# A nanobody against an HxlR-family regulator

The surface covered by this nanobody spans helices, strands and a loop of an HxlR-family transcriptional regulator from Campylobacterales. The sequence used may represent just one domain of that protein.

Target sequence: MIKFNNKEYSSSSEIFFDIFNDRLKLMIIWYLKNSTLRFKELFEYLQPITKKTLTIKLKELEQLNLIHRKAFADVPPKVEYSLTEYGNNLKPVIDEILIWSQTYAKTFGETISEDLK

Starting nanobody (VHH): QVQLVESGGGLVQAGGSLRLSCAASRSVTNIIVMGWYRQAPGKQRELVADITDEGATFYADSVKGRFTIARDNAKNTAYLQMNSLKPEDTAVYYCNAEGDSKEVPNLWGQGTQVTVSS

Every structure and every statement about binding here came from computational prediction, not from measurement. Each candidate carried one or two swaps in the nanobody and was compared with the current lead, initially the starting design. Residues are numbered sequentially along each chain, rather than by an antibody scheme.

## The CDR1 and CDR2 loops

The first candidate combined I32L in CDR1 with D50R in CDR2. The starting design had no reliable pose, so neither old residue had known partners. The pair was predicted to weaken binding. Leucine altered the branching and arginine reversed a charge, but with the pose still uncertain, no contact could explain the result.

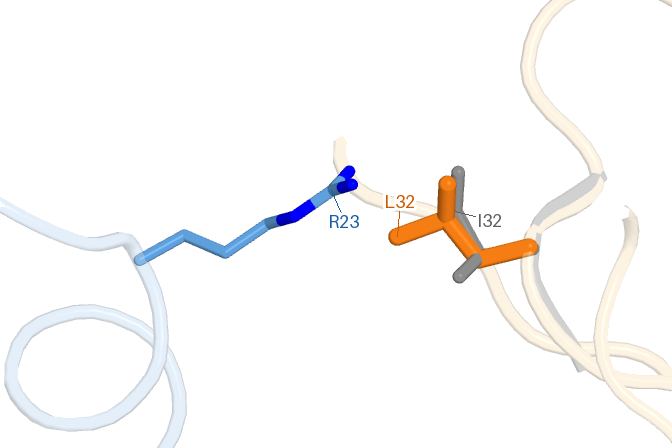
Binder swap I32L near target R23, with the old side chain gray, the new one orange and target residues blue, as in all the close-ups. Dashes in these pictures mark polar contacts in a single prediction; the text goes by what most predictions agree on, which may be fewer bonds.

F58Q replaced an aromatic CDR2 residue, likewise without assignable contacts, with a polar amide. It underperformed in silico. The binder's position remained unresolved, leaving the cause open.

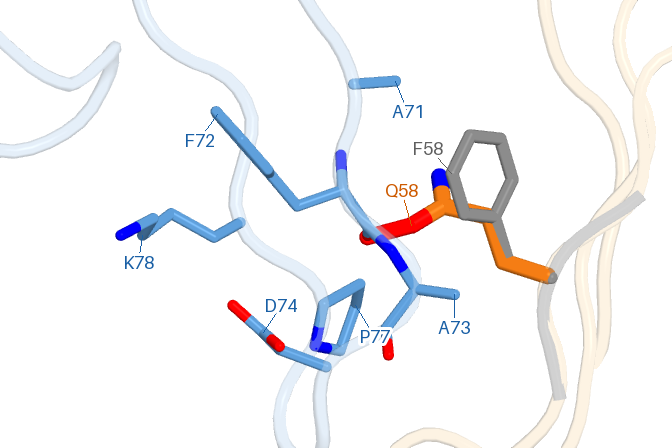
Binder swap F58Q, with target A71, F72, A73, D74, P77 and K78.

G55E and A56I enlarged two small CDR2 residues whose partners were also unknown. Together they were predicted to strengthen binding greatly, and this candidate became the current lead. A credible pose emerged, with binder I56 against target F39 and V79, and binder E55 grazing target P77. Isoleucine plausibly supplied the nonpolar bulk that this patch needed, although the two swaps were not tested separately.

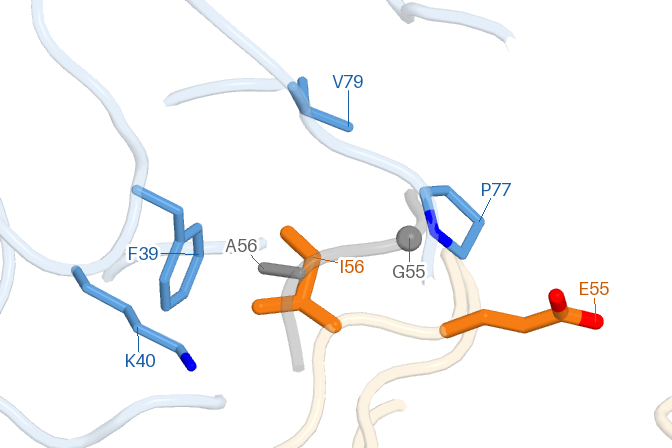
Binder swaps A56I and G55E, with target F39, K40, P77 and V79.

## The helical face around target K51 and K52

Next came V33L in CDR1 with E98K in CDR3. Binder V33 had rested on target K51 and K52, while binder E98 had just brushed K52. This combination was expected to reduce affinity sharply, and it left no dependable pose. Leucine may have crowded the lysines, or the new positive charge may have repelled them.

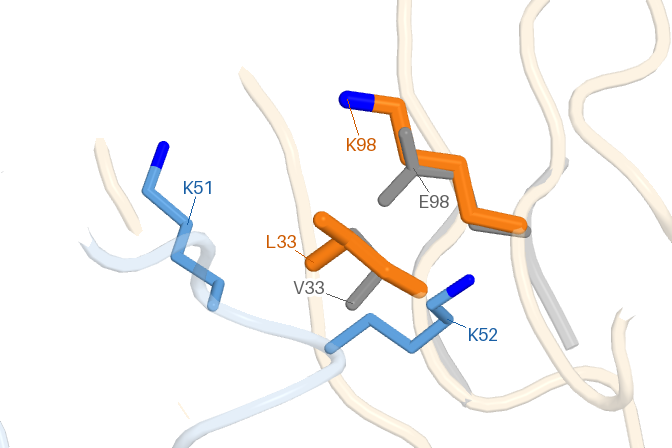
Binder swaps V33L and E98K, with target K51 and K52.

I32L was then paired with F58L. In the current lead, binder I32 lay against target K52 and T55, and binder F58 against target F39, K40 and K51. The candidate badly underperformed in silico and could not be placed with confidence. Both swaps preserved nonpolar character, so the loss of a particular shape at either site was a likely cause.

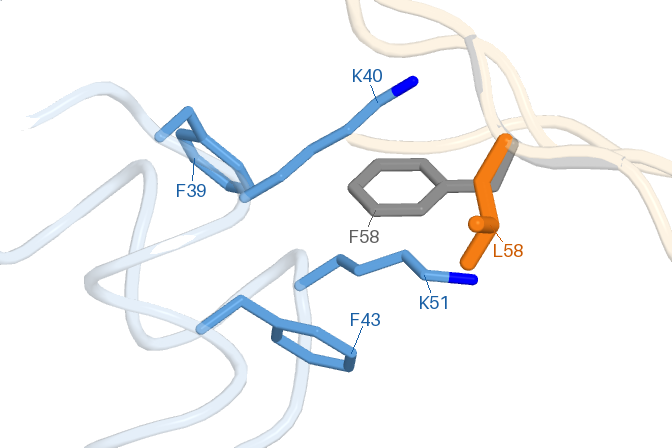
Binder swap F58L, with target F39, K40, F43 and K51.

F58V changed only the binder ring that touched target F39, K40 and K51. It was predicted to destabilize the complex severely. The pose became uncertain, suggesting that valine was too small to replace a flat ring spanning an aromatic neighbor and the hydrocarbon stems of two lysines.

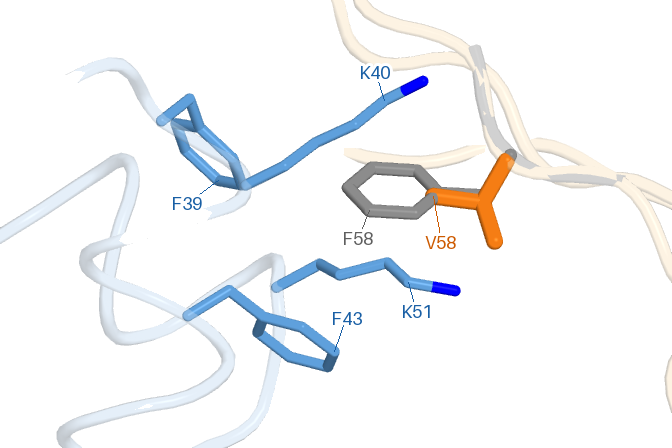
Binder swap F58V, with target F39, K40, F43 and K51.

## Backbone and side chains near target K40 and K52

T57A in CDR2 came with G99S in CDR3. Binder T57 had made a backbone hydrogen bond to target K40, and binder G99 had only skimmed target K52. The pair was expected to enhance affinity and was carried forward as the current lead.

Binder A57 kept the bond to K40, and S99 formed a backbone hydrogen bond to K52. Binder T52 now met target F39 and binder I56 reached target K40, while binder E54 left target K59. CDR2 may have settled more snugly, though neither swap could be credited alone.

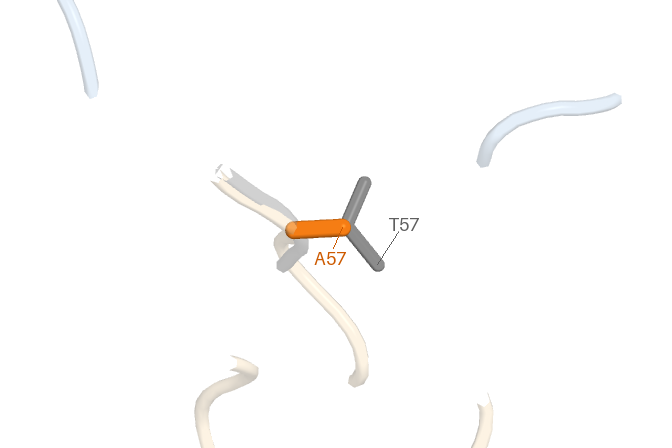
Binder swap T57A, with no target residue near enough to be drawn.

A57K put a long, positive side chain on the binder residue whose backbone bonded to target K40. The models predicted weaker binding. That bond survived, but binder T52 and I56 lost their respective contacts with target F39 and K40. Binder E54 returned to target K59 and approached the like-charged target E62. The larger side chain apparently shifted the loop into a poorer fit.

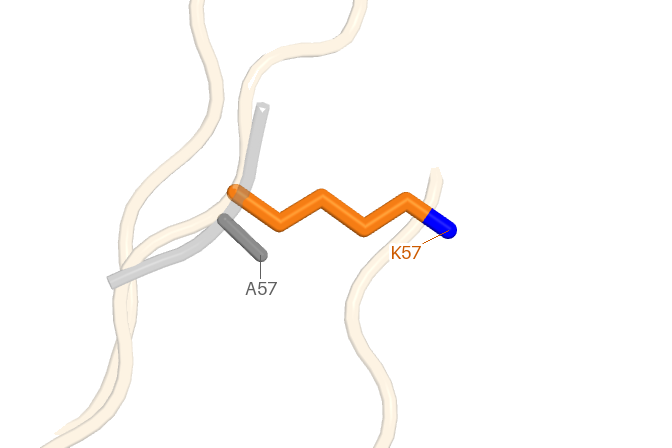
Binder swap A57K, with no target residue within drawing range.

F58Y added a hydroxyl to the binder ring, which by now contacted target F39, K40, F43 and K51. Predicted binding weakened dramatically. Tyrosine retained only K51, and the losses spread to binder T52 on target F39, binder I56 on target K40, and the backbone bond from binder A57. The site probably had no room or suitable partner for a hydroxyl.

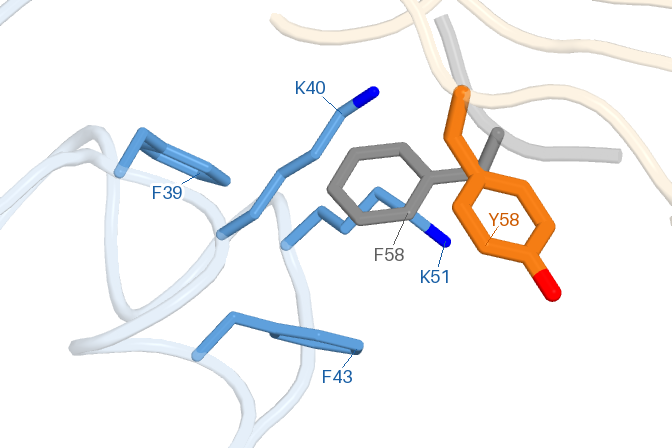
Binder swap F58Y, with target F39, K40, F43 and K51.

V33W and F58L enlarged the binder side chain on target K51 and K52 and shrank the one on target F39, K40, F43 and K51. This candidate underperformed in silico by a wide margin, yielding no trustworthy pose. Crowding by tryptophan, loss of the phenyl ring, or both could have been responsible.

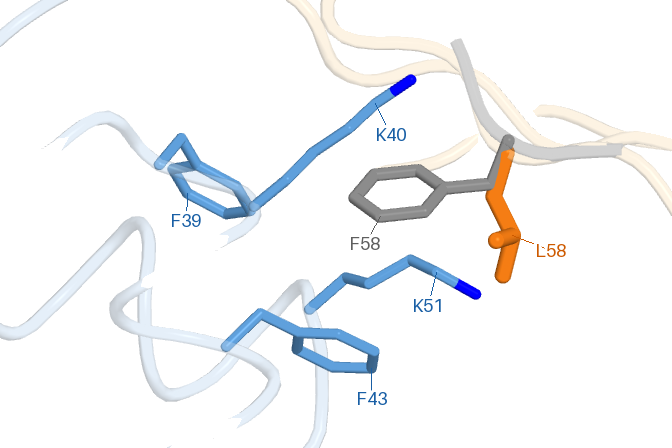
Binder swap F58L, with target F39, K40, F43 and K51.

## The strand around target R69 and the neighboring helices

E54D shortened a CDR2 acid that had both leaned on target R69 and formed a salt bridge with it. The swap was predicted to stabilize the complex, making this the current lead. Binder D54 kept the salt bridge and now packed against target V79 instead. The shorter, less flexible side chain may have held the same charge pair with a closer fit.

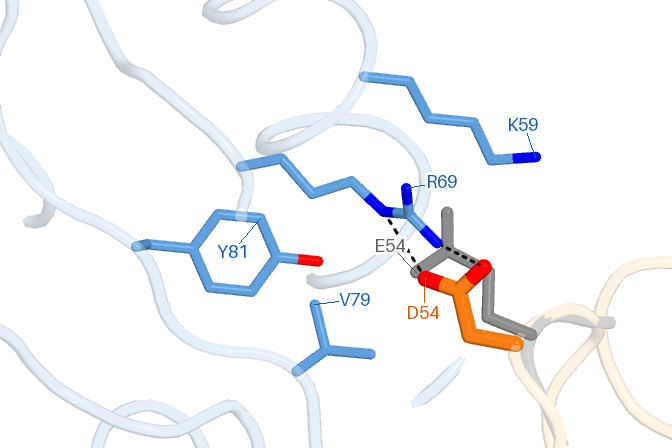
Binder swap E54D, with target K59, R69, V79 and Y81.

T52S in CDR2 was combined with P105F in CDR3. Binder T52 had pressed on target F39, whereas binder P105 had made only glancing contact with target K52. A steep drop in affinity was expected, and the pose was no longer well defined. Serine lacked a methyl that may have supported the packing, but replacing proline could equally have disturbed CDR3.

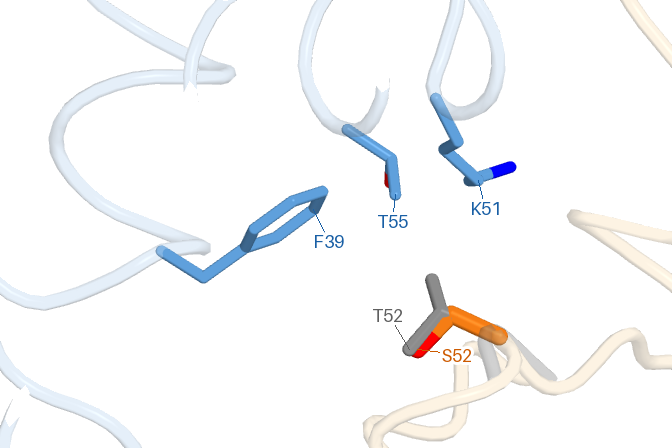
Binder swap T52S, with target F39, K51 and T55.

Another candidate carried F58R and D100H. Binder F58 had occupied the patch of target F39, K40, F43 and K51, and binder D100 in CDR3 had lightly touched target K52 and I56. The swaps were predicted to weaken binding drastically. No convincing pose remained, plausibly because both the added arginine and the removed acid made the binder more positive beside target lysines.

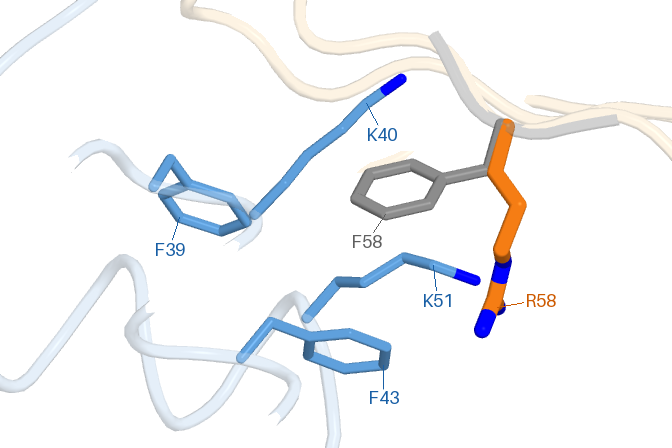
Binder swap F58R, with target F39, K40, F43 and K51.

S99P altered the CDR3 residue whose backbone bonded to target K52. Predicted binding was essentially unchanged, and the current lead stayed. Proline preserved the bond, presumably through its carbonyl, which suggested that the serine hydroxyl contributed little.

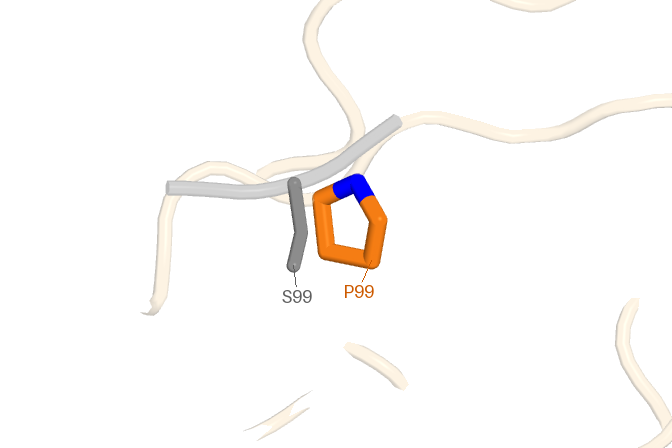
Binder swap S99P, with no target residue close enough to appear.

## The patch between target F39 and V79

I56L and D100I were introduced together. Binder I56 had nestled against target F39, K40 and V79, while binder D100 had grazed target K52 and I56. The candidate underperformed in silico. Binder L56 kept F39 and V79 but traded K40 for target P77, and binder F58 lost target F43. Binder I100 did pack on target I56. Leucine's different branching may have displaced CDR2, though removing an acid near target K52 could also have mattered.

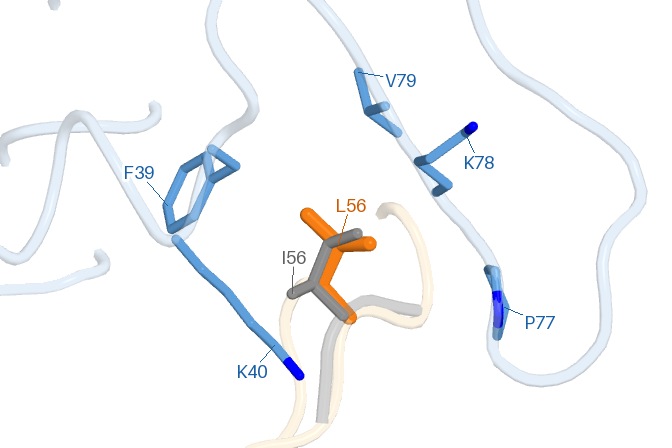
Binder swap I56L, with target F39, K40, P77, K78 and V79.

I56H with F58Y changed both the binder side chain on target F39, K40 and V79 and the ring on target F39, K40, F43 and K51. The complex was predicted to be strongly destabilized. Binder H56 lost K40 but hydrogen-bonded to target Y81, and binder Y58 again held only K51. Binder T52 and D54 lost their packing, and A57 its backbone bond. Since F58Y alone had done similar damage, histidine's share was unclear.

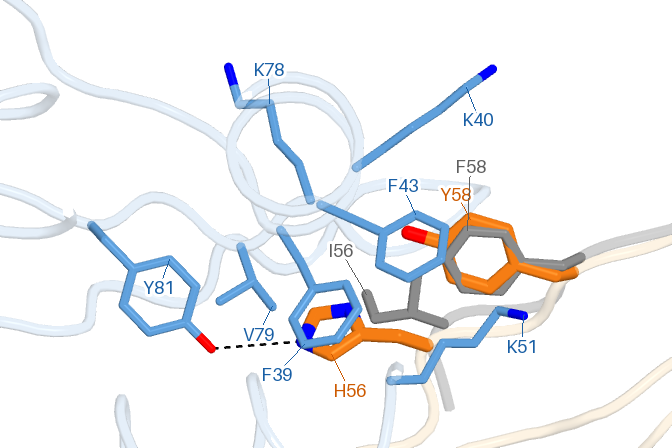
Binder swaps I56H and F58Y, with target F39, K40, F43, K51, V79 and Y81.

I56F, by itself, replaced the branched binder residue on target F39, K40 and V79 with an aromatic one. It was expected to reduce affinity substantially. The ring still reached F39 and V79 but not K40. Binder T52 parted from target F39, binder D54 from target V79, and binder A57 lost its bond to K40. The bulkier group probably propped the loop away from the surface.

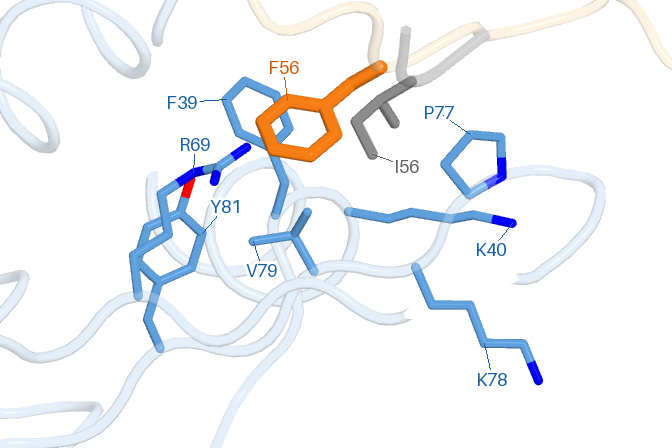
Binder swap I56F, with target F39, K40, R69, P77, V79 and Y81.

## CDR2 from target K51 to P77

A57Y and F58D changed the binder residue bonded to target K40 and its neighbor on target F39, K40, F43 and K51. In silico, the pair underperformed heavily. Binder Y57 lay on target P76 and P77, while binder D58 touched only K51, forming a salt bridge.

Elsewhere, binder I32 gained target I56, and binder D54 gained target K59 and a backbone bond to target R69. These additions apparently could not offset the loss of the ring, the backbone bond to K40, and packing by binder T52, D54 and I56.

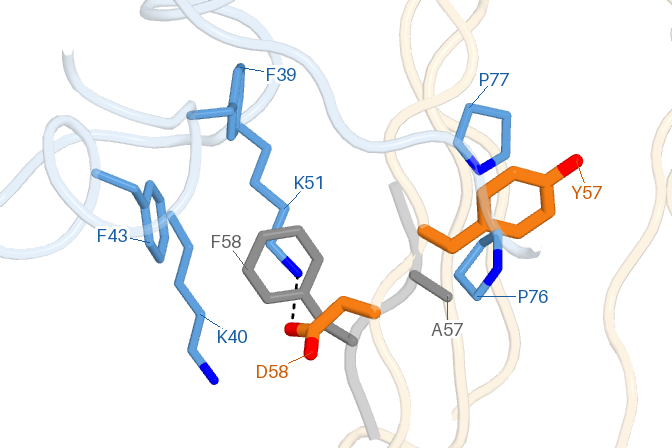
Binder swaps F58D and A57Y, with target F39, K40, F43, K51, P76 and P77.

D53W and E55F turned two CDR2 acids into aromatics. Binder D53 had formed a salt bridge with target K59, and binder E55 had rested on target P77. The swaps were predicted to weaken binding. Binder W53 lay against target K59 and R69, and binder F55 stayed on P77. Nonpolar packing probably made a poor substitute for negative charge on this basic surface.

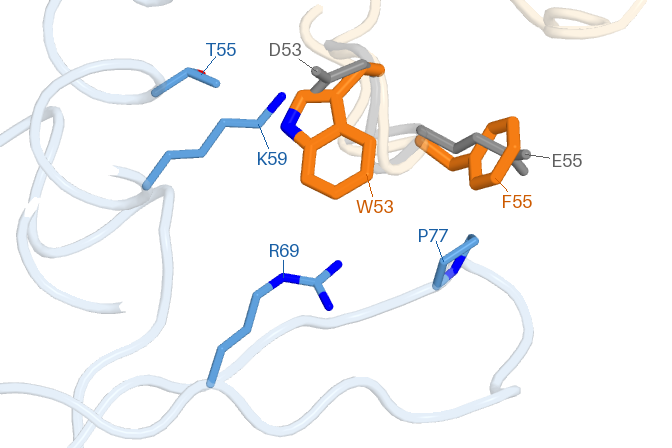
Binder swaps D53W and E55F, with target T55, K59, R69 and P77.

## What this target wants from a binder

The best design overall carried E54D, G55E, A56I, T57A and G99S. It far outperformed the start in silico, with a moderately confident interface.

Final nanobody: QVQLVESGGGLVQAGGSLRLSCAASRSVTNIIVMGWYRQAPGKQRELVADITDDEIAFYADSVKGRFTIARDNAKNTAYLQMNSLKPEDTAVYYCNAESDSKEVPNLWGQGTQVTVSS

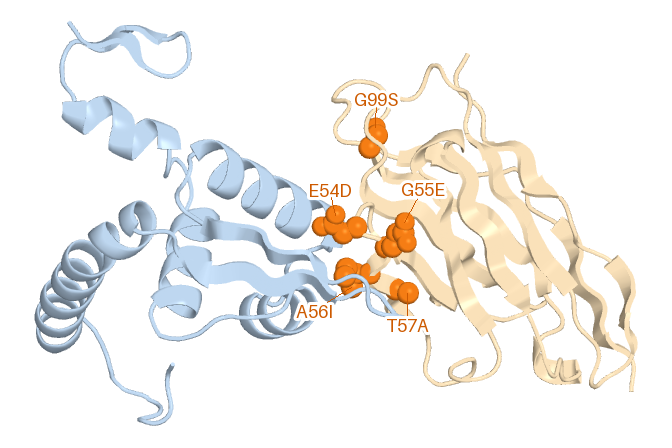
The final complex, with the target pale blue, the binder pale orange and side chains that differ from the start as orange spheres.

The predictions favored a closely fitted nonpolar center in CDR2. Binder F58 covered target F39, K40, F43 and K51, and every candidate replacing it fared worse. Binder position 56 favored isoleucine, bridging target F39, K40 and V79. Beside these, binder T52 touched target F39, and a small residue at 57 suited the loop while its backbone bonded to target K40.

Around that center, the models favored acids facing basic residues: binder D50 with target K51, D53 with target K59, and D54 with target R69. Binder E55 rested on target P77. In CDR1, binder I32 and V33 packed around target K52, although their swaps were never tested singly. Binder position 99 bonded to K52 through its backbone and accepted serine or proline.

The predictions argued against an aromatic ring at binder position 56, a large side chain at 57, and even an extra hydroxyl at 58. Candidates that added positive charge also fared poorly, as did those that gained polar contacts at the expense of the packing around target F39 and K40.